Designing a minibinder against Cmr5

A histidine, set just after a tyrosine and a proline in a loop, marked one end of the site used in this work. Beside it lay a helical surface of small and aliphatic side chains, bordered by arginines and another tyrosine. The target was the CRISPR type III-B/RAMP module-associated protein Cmr5 from Caldiarchaeum subterraneum, and the binder had 74 residues. All structures and binding effects described here, however plausible, were computed rather than measured.

Target sequence: MSVKPAGGSQEQDLDKMVLDYAVKIGTTARRENVEKSQMEQLISSLEAYPHHVLCLPVAAAYARRQSTRGHLGRDTSRLVAEAMRELYRLNQDRNRGRVLLGLAKWVYEASDGLRISQTVNSFEEFLQLLAGSGGR

Starting binder: DDDDDDDLDAEDLDRILDLMASNDNGDRVLAAVLRGRSLSSIARIYDRLKERARATGRKFDQDVFFDALLEVFA

Folding the sequences together gives this model.
């Protein structure tokens, strides 16, 4: 119950990590032509497991399994597993996993029709790409 | 002892914690302990290991547990 973190700088780091991973996952899934249903199934894997923390490594395992089965791109699955592990290391739970993967799905949907030829590493970079103001 | 969700007693939990702290193949051995168990049993074992570690001053290695779950479910 006592989940109140000390200081505001760790909240900034967490928020940035979540947004940046969501961008990396969503744009990489677009580049690898991951099916929309697979993005939805990633979120479902997180929701289906009962433990509020262990749903994170289970979702990572699901992503790895789906890559082995050819349903999820290799880089997409690696990024999902990395993101889940980083949240887990920071003592986060299903709520943050849900936010991260939900934003990743949003990024994936928002990037439909865009030619993403290079790594998009941050949420700010992605927003500039959508607005056309970043030129890339 | 008569825990239908798991069959591990306190001595078993201490052994598991000591194995996890060694890091040599701890994830693979822990995966063998967890394989075949229900998700609720695994979750209970996770919670019991954390509480036991705190109660006995042992280290709970979060990454070893994460890696074990990757081995079990991937």
């Amino acid at each position: 119950m006592s989940v109140k973190p000390a200081g505001g700088s760790q909240e900034q780091d967490l928020d940035k990590m979540v947004l940046d991973y969501a961008v990396k996952i969503g744009t990489t899934a677009r580049r690898e032509n991951v099916e929309k249903s697979q993005m939805e199934q990633l979120i479902s894997s997180l929701e289906a497991y009962p433990h509020h923390v262990l749903c994170l490594p289970v979702a990572a395992a699901y992503a790895r399994r789906q890559s082995t089965r050819g349903h999820l791109g290799r880089d997409t699955s690696r990024l999902v597993a990395e993101a889940m592990r980083e949240l887990y290391r920071l003592n986060q739970d299903r709520n943050r996993g849900r936010v991260l993967l939900g934003l990743a799905k949003w990024v994936y949907e928002a990037s439909d029709g865009l030619r993403i030829s290079q790594t998009v590493n941050s949420f700010e970079e992605f927003l500039q790409l959508l607005a056309g103001s970043g030129g890339r | 002892d008569d825990d239908d969700d798991d069959d591990l007693d306190a001595e078993d939990l201490d052994r598991i914690l000591d194995l996890m702290a060694s890091n040599d193949n701890g994830d693979r051995v822990l995966a063998a302990v967890l394989r075949g168990r229900s998700l609720s049993s695994i979750a209970r074992i996770y919670d019991r290991l954390k509480e036991r570690a705190r109660a006995t001053g042992r280290k709970f290695d979060q990454d070893v547990f994460f890696d074990a779950l990757l081995e079990v479910f991937a």

At the start, binder helix 3 faced the target's Tyr49 and His51, while helix 4 ran along the target from Leu54 to Ala61 and reached Arg85, Tyr88 and Arg89. A script made each design from the parent, meaning the best design up to that point. All replacements were in the binder.

The variant with Tyr46Leu and Phe65Pro was predicted to bind less tightly than the parent. Tyr46 had rested against the target's His51 and Leu54, whereas leucine only grazed Leu54. Pro65, in helix 4, gave up the phenylalanine's contact with Leu54, and hydrogen bonds to the target's His51 and Tyr88 disappeared. Lost aromatic packing and a proline inside a helix could each have contributed.

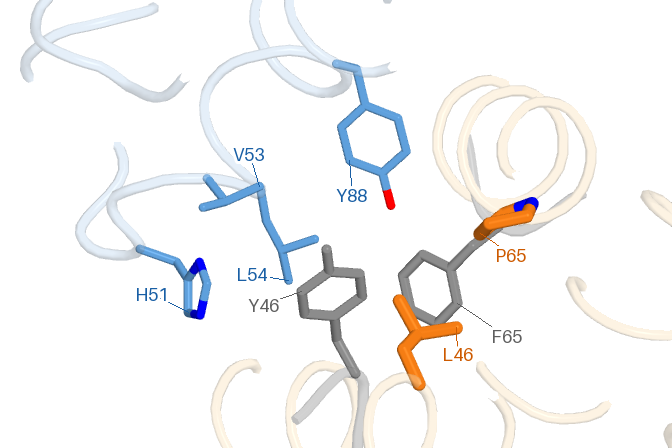
Tyr46Leu and Phe65Pro near target His51, Leu54 and Tyr88, with old side chains gray, new ones orange and target residues blue. In every panel, a dashed line is a polar contact in that particular model; the description keeps to bonds found in a majority of the models.

Against the target, the Ala43Glu, Phe66Leu and Phe73Ile form performed far worse than the parent in the prediction. It could not be placed reliably, so its contacts were unknown. In the parent, Ala43 touched the target's His51, Phe73 touched Val58, and Phe66 sat among Pro57, Ala60, Met84, Arg85 and Tyr88. Shrinking so well surrounded a ring was a plausible cause.

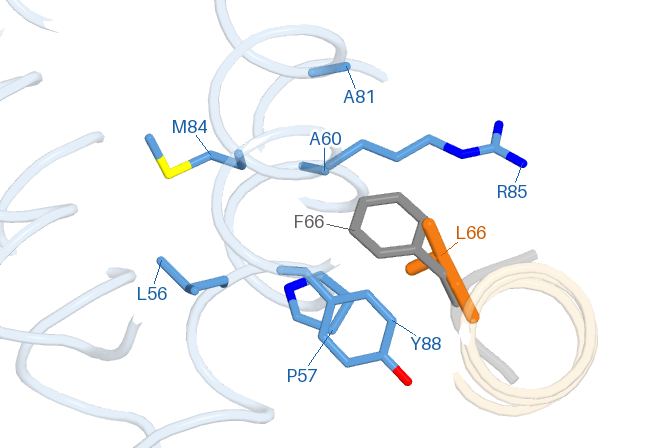
Phe66Leu among target Pro57, Ala60, Met84, Arg85 and Tyr88.

Tyr46Trp with Leu69Tyr lowered the predicted affinity. The tryptophan kept the tyrosine's partners, reached the target's Val53 and formed a hydrogen bond to Tyr88. Tyr69, in helix 4, kept Pro57 but traded Leu54 for Val58. The contacts did not explain the decline, though two larger rings may have been hard to accommodate.

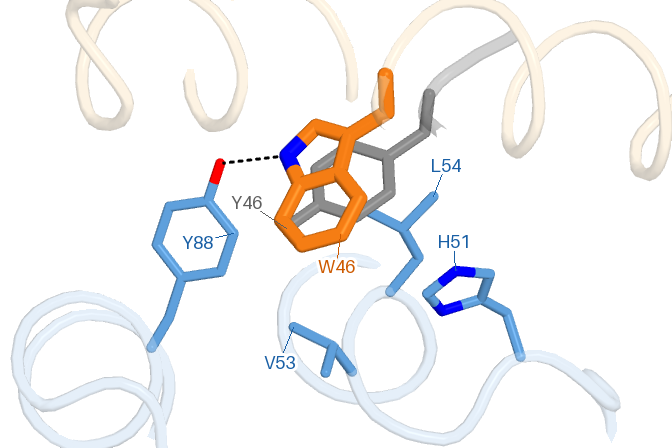
Tyr46Trp beside target His51, Val53, Leu54 and Tyr88.

When Leu69Met and Ala74Ser were modeled, the complex was stabilized, and this design became the parent. Met69 stayed on the target's Pro57 but left Leu54, and the terminal Ser74 touched Ala61 and Arg64 as alanine had. The contacts offered no clear reason for the gain. A flexible methionine or a more polar chain end might have fitted better.

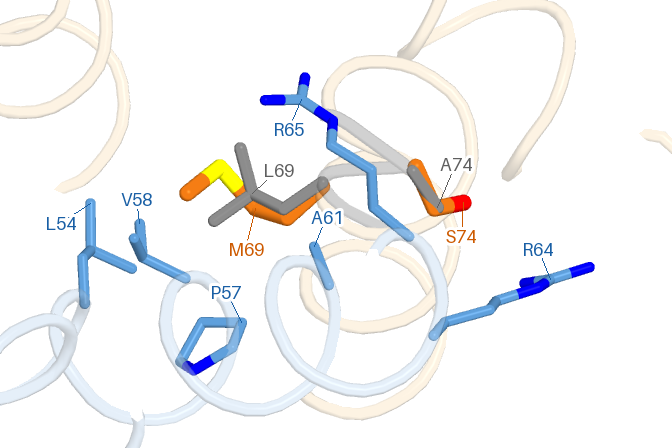
Leu69Met and Ala74Ser near target Leu54, Pro57, Ala61 and Arg64.

The variant carrying Asp63Asn, Asp67Ala and Ser74Pro was expected to bind far less tightly than the parent. No dependable binding position emerged. In helix 4 of the parent, Asp63 formed salt bridges with the target's Arg85 and Arg89, and Asp67 with Arg85. Removing both negative charges opposite these arginines probably hurt, although the proline could not be excluded.

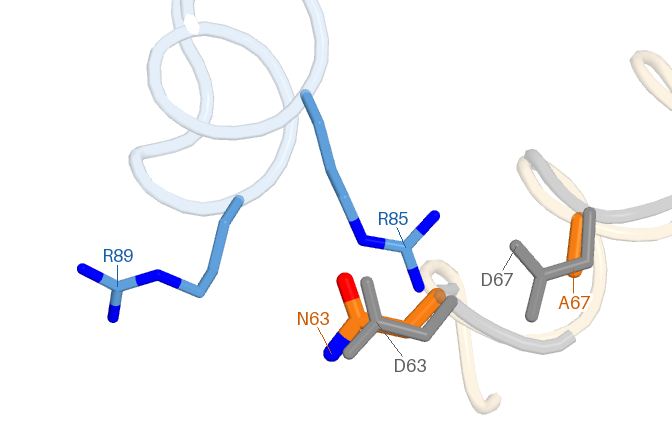
Asp63Asn and Asp67Ala opposite target Arg85 and Arg89.

The Ala43Pro and Asp67Tyr form performed on a par with the parent in the model and was not kept. Pro43 added the target's Tyr49 and Leu54 to alanine's contact with His51, while binder Asp47 lost its hydrogen bond to His51. Tyr67 exchanged the salt bridge to Arg85 for a hydrogen bond and packing, suggesting that this charge was dispensable while Asp63 remained.

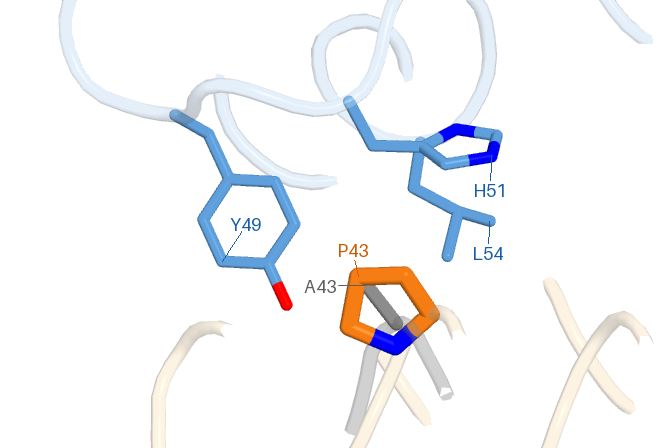
Ala43Pro beside target Tyr49, His51 and Leu54.

Together, Tyr46Leu, Asp67Glu and Phe73Leu sharply lowered the computed affinity. Glu67 preserved the salt bridge to the target's Arg85, and Leu73 lay against Val58 and Ala61, where this parent's phenylalanine had made little contact. Leu46, however, lost His51, and the same hydrogen bonds to His51 and Tyr88 vanished as in the earlier Tyr46Leu design. The repetition suggested that Tyr46 helped seat the neighboring residues.

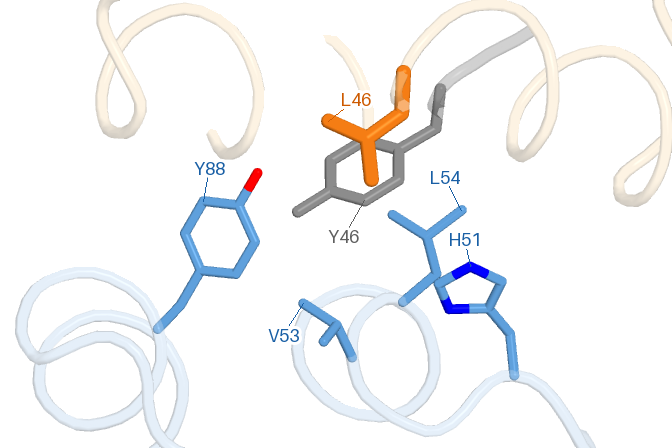
Tyr46Leu near target His51, Val53, Leu54 and Tyr88.

Modeling Asp47Glu with Leu70Val gave a more stable complex, and both replacements were carried forward. Glu47, in helix 3, kept the hydrogen bond to the target's His51. Val70, in helix 4, touched Pro57 and Ala61 instead of Ala60 and Ala61. Binder Leu39 also reached Pro50, and Met69 reached Tyr49 and Leu54. A smaller side chain facing the target's alanines may have let the helices settle more closely.

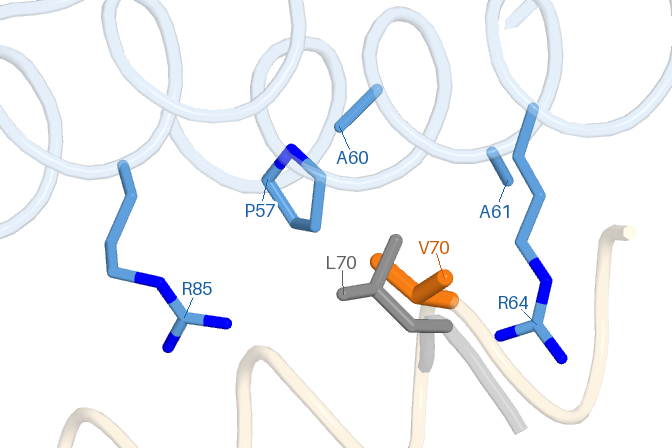
Leu70Val against target Pro57, Ala60 and Ala61.

The Phe66Leu and Ser74Gln variant was predicted to bind much more weakly than the parent. Its placement was too uncertain to show what became of Ser74's contacts with the target's Ala61 and Arg64. This second failure to dock with Leu66, under different accompanying changes, pointed toward the missing ring.

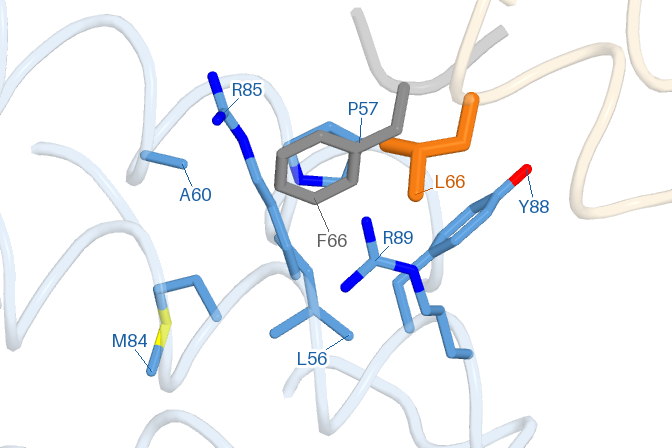
Phe66Leu with target Pro57, Ala60, Met84, Arg85 and Tyr88.

The form with Asp27His, Ala43Ser and Gln62Gly performed about as well as the parent in the prediction, so the parent stayed. Position 27, in helix 2, made no lasting contact before or after. Ser43 still touched the target's His51 and added a hydrogen bond to Tyr49. Gly62 lost glutamine's packing on Tyr88 but kept the backbone hydrogen bond, which needed no side chain.

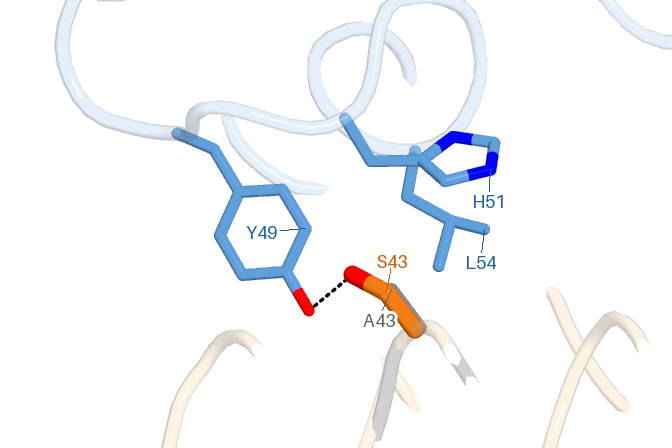
Ala43Ser beside target Tyr49, His51 and Leu54.

Phe66Leu combined with Phe73Leu greatly reduced the predicted affinity. Leu66 retained the target's Pro57, Arg85 and Tyr88 but no longer reached Ala60 or Met84, as though it underfilled the pocket. Leu73 kept Val58 but lost Tyr49, which the phenylalanine touched in this parent. Binder Met69 also lost Tyr49.

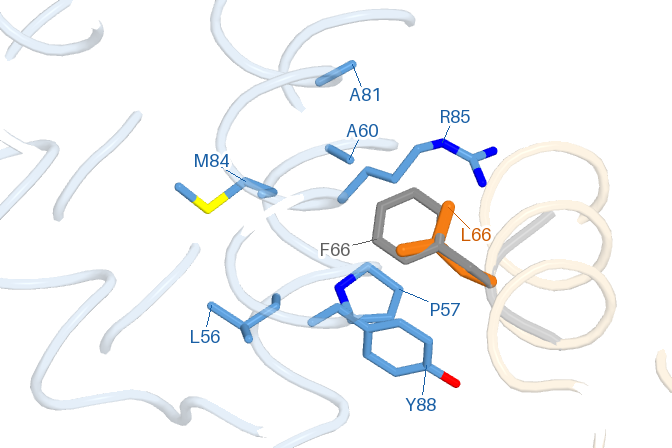
Phe66Leu surrounded by target Pro57, Ala60, Met84, Arg85 and Tyr88.

When Asp63Gln and Phe73Gln were modeled, the complex was destabilized. Gln63 lay against the target's Arg85 and Arg89 but, being neutral, could not form salt bridges. Gln73 left Tyr49 and Val58, making only a backbone hydrogen bond to Arg65. Either the lost charge or the lost nonpolar contact could have been responsible.

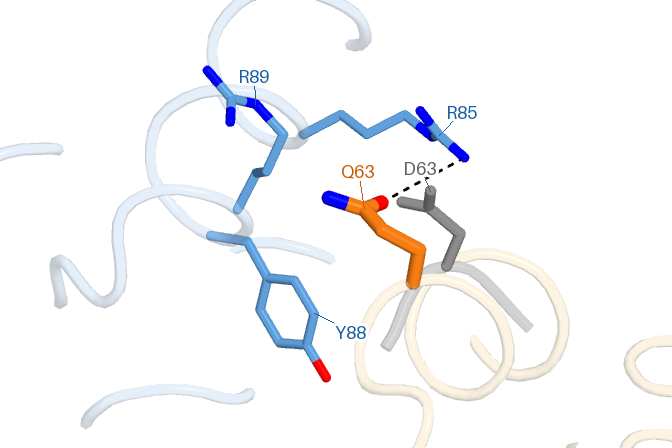
Asp63Gln facing target Arg85, Tyr88 and Arg89.

The variant with Leu39Asn, Ala43Asn and Gln62Gly was expected to bind more tightly than the parent, and took its place. Asn39, in helix 3, still touched the target's Tyr49 and Pro50, though without leucine's backbone hydrogen bond to Tyr49. Asn43 kept His51, packed against Tyr49, and formed hydrogen bonds to Tyr49 and the Pro50 backbone. Gly62 retained its bond to Tyr88. Since glycine had already appeared in a neutral design, the asparagines seemed the likelier source of the gain.

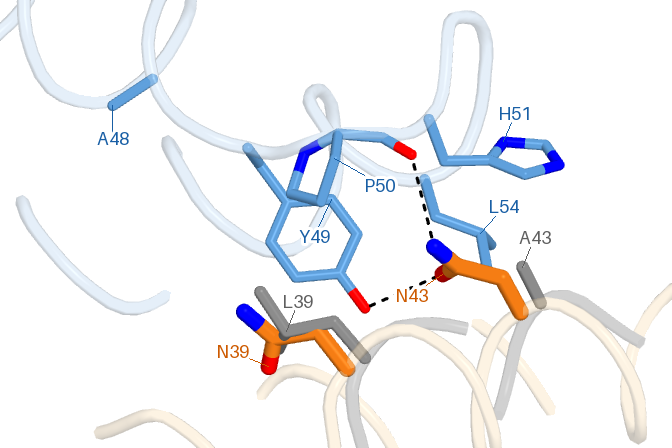
Ala43Asn and Leu39Asn along target Tyr49, Pro50 and His51.

The Glu47Pro and Phe66Tyr form performed worse than the parent in the model. Pro47 lost the hydrogen bond to the target's His51 and may have distorted helix 3, since both asparagines lost hold of Pro50. Tyr66 left Ala60 but formed hydrogen bonds to the backbone of Ala81 and Arg85. Any benefit from these did not offset the losses.

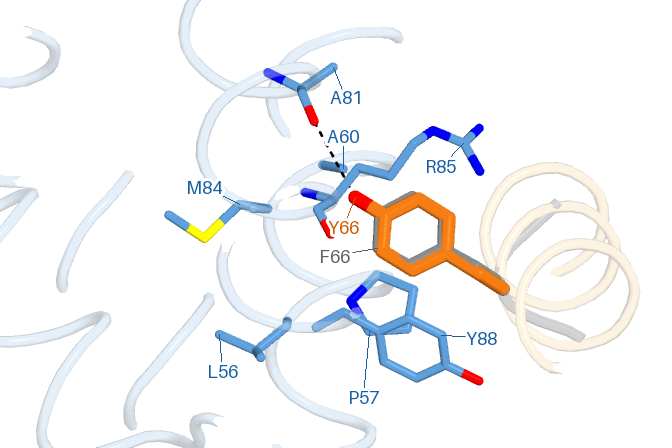
Phe66Tyr among target Pro57, Ala81, Met84, Arg85 and Tyr88.

Asn43Asp with Phe73Lys lowered the computed affinity. Asp43 kept the contacts with the target's Tyr49 and His51 but lost the bond to the Pro50 backbone, presumably because a carboxylate cannot donate hydrogen to a carbonyl. Lys73, like glutamine before it, abandoned Tyr49 and Val58 for a backbone hydrogen bond to Arg65, and brought positive charge near that arginine.

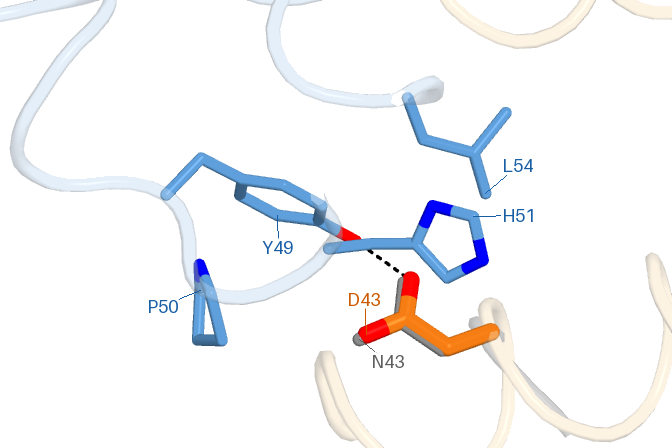
Asn43Asp beside target Tyr49, Pro50 and His51.

When Asp67Asn and Glu71Met were modeled, the complex was essentially unaffected, and neither was kept. Asn67 held the target's Arg85 through a hydrogen bond instead of a salt bridge. Glu71, in helix 4, had only brushed Arg64, and methionine made no persistent contact. A neutral polar group again seemed sufficient at position 67.

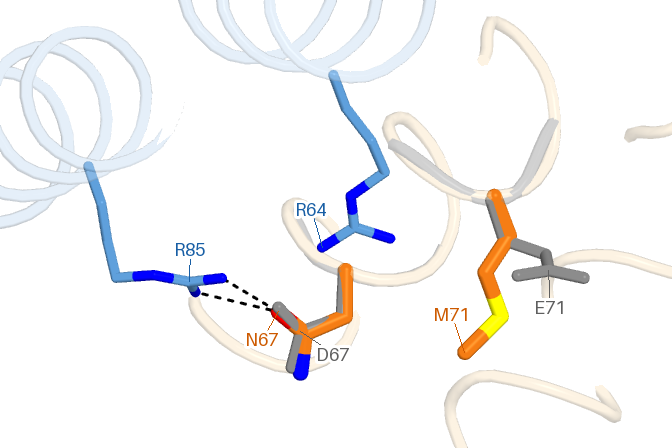
Asp67Asn and Glu71Met near target Arg64 and Arg85.

The best design overall carried Leu39Asn, Ala43Asn, Asp47Glu, Gln62Gly, Leu69Met, Leu70Val and Ala74Ser. It was predicted to be far better than the starting binder, with a confidently modeled interface.

Final binder: DDDDDDDLDAEDLDRILDLMASNDNGDRVLAAVLRGRSNSSINRIYERLKERARATGRKFDGDVFFDAMVEVFS

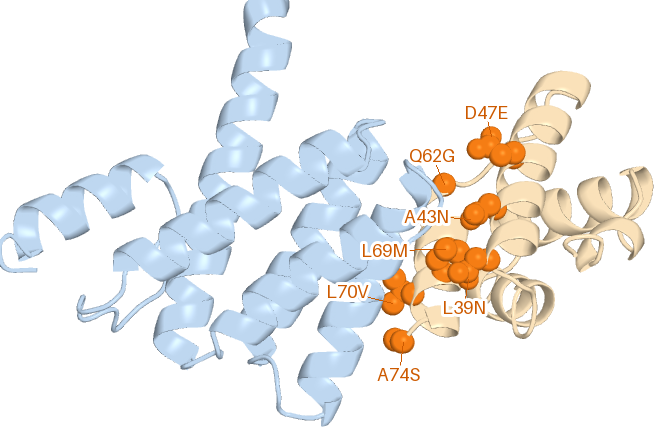
The final complex, with the target pale blue, the binder pale orange and side chains that differ from the start as orange spheres.

Because replacements always came in groups, the preferences at individual positions remained inferences. The predictions favored phenylalanine at binder position 66, filling the pocket formed by the target's Pro57, Ala60, Met84, Arg85 and Tyr88. They also favored Tyr46 against His51 and Leu54, Phe65 on Leu54, and Phe73 on Tyr49 and Val58, with flexible Met69 and compact Val70 over Pro57 and Ser74 beside Arg64.

Among polar contacts, the predictions favored a negative charge at binder position 63 for the target's Arg85 and Arg89, while position 67 tolerated neutral hydrogen-bonding groups and position 62 appeared to need only its backbone. The target's loop was best matched by Asn39, an amide donor at 43 and Glu47. The choices to avoid were leucine at 46 or 66, a smaller or polar side chain at 73, loss of charge at 63, and proline at 47 or 65, all of which appeared only in designs predicted to bind more weakly.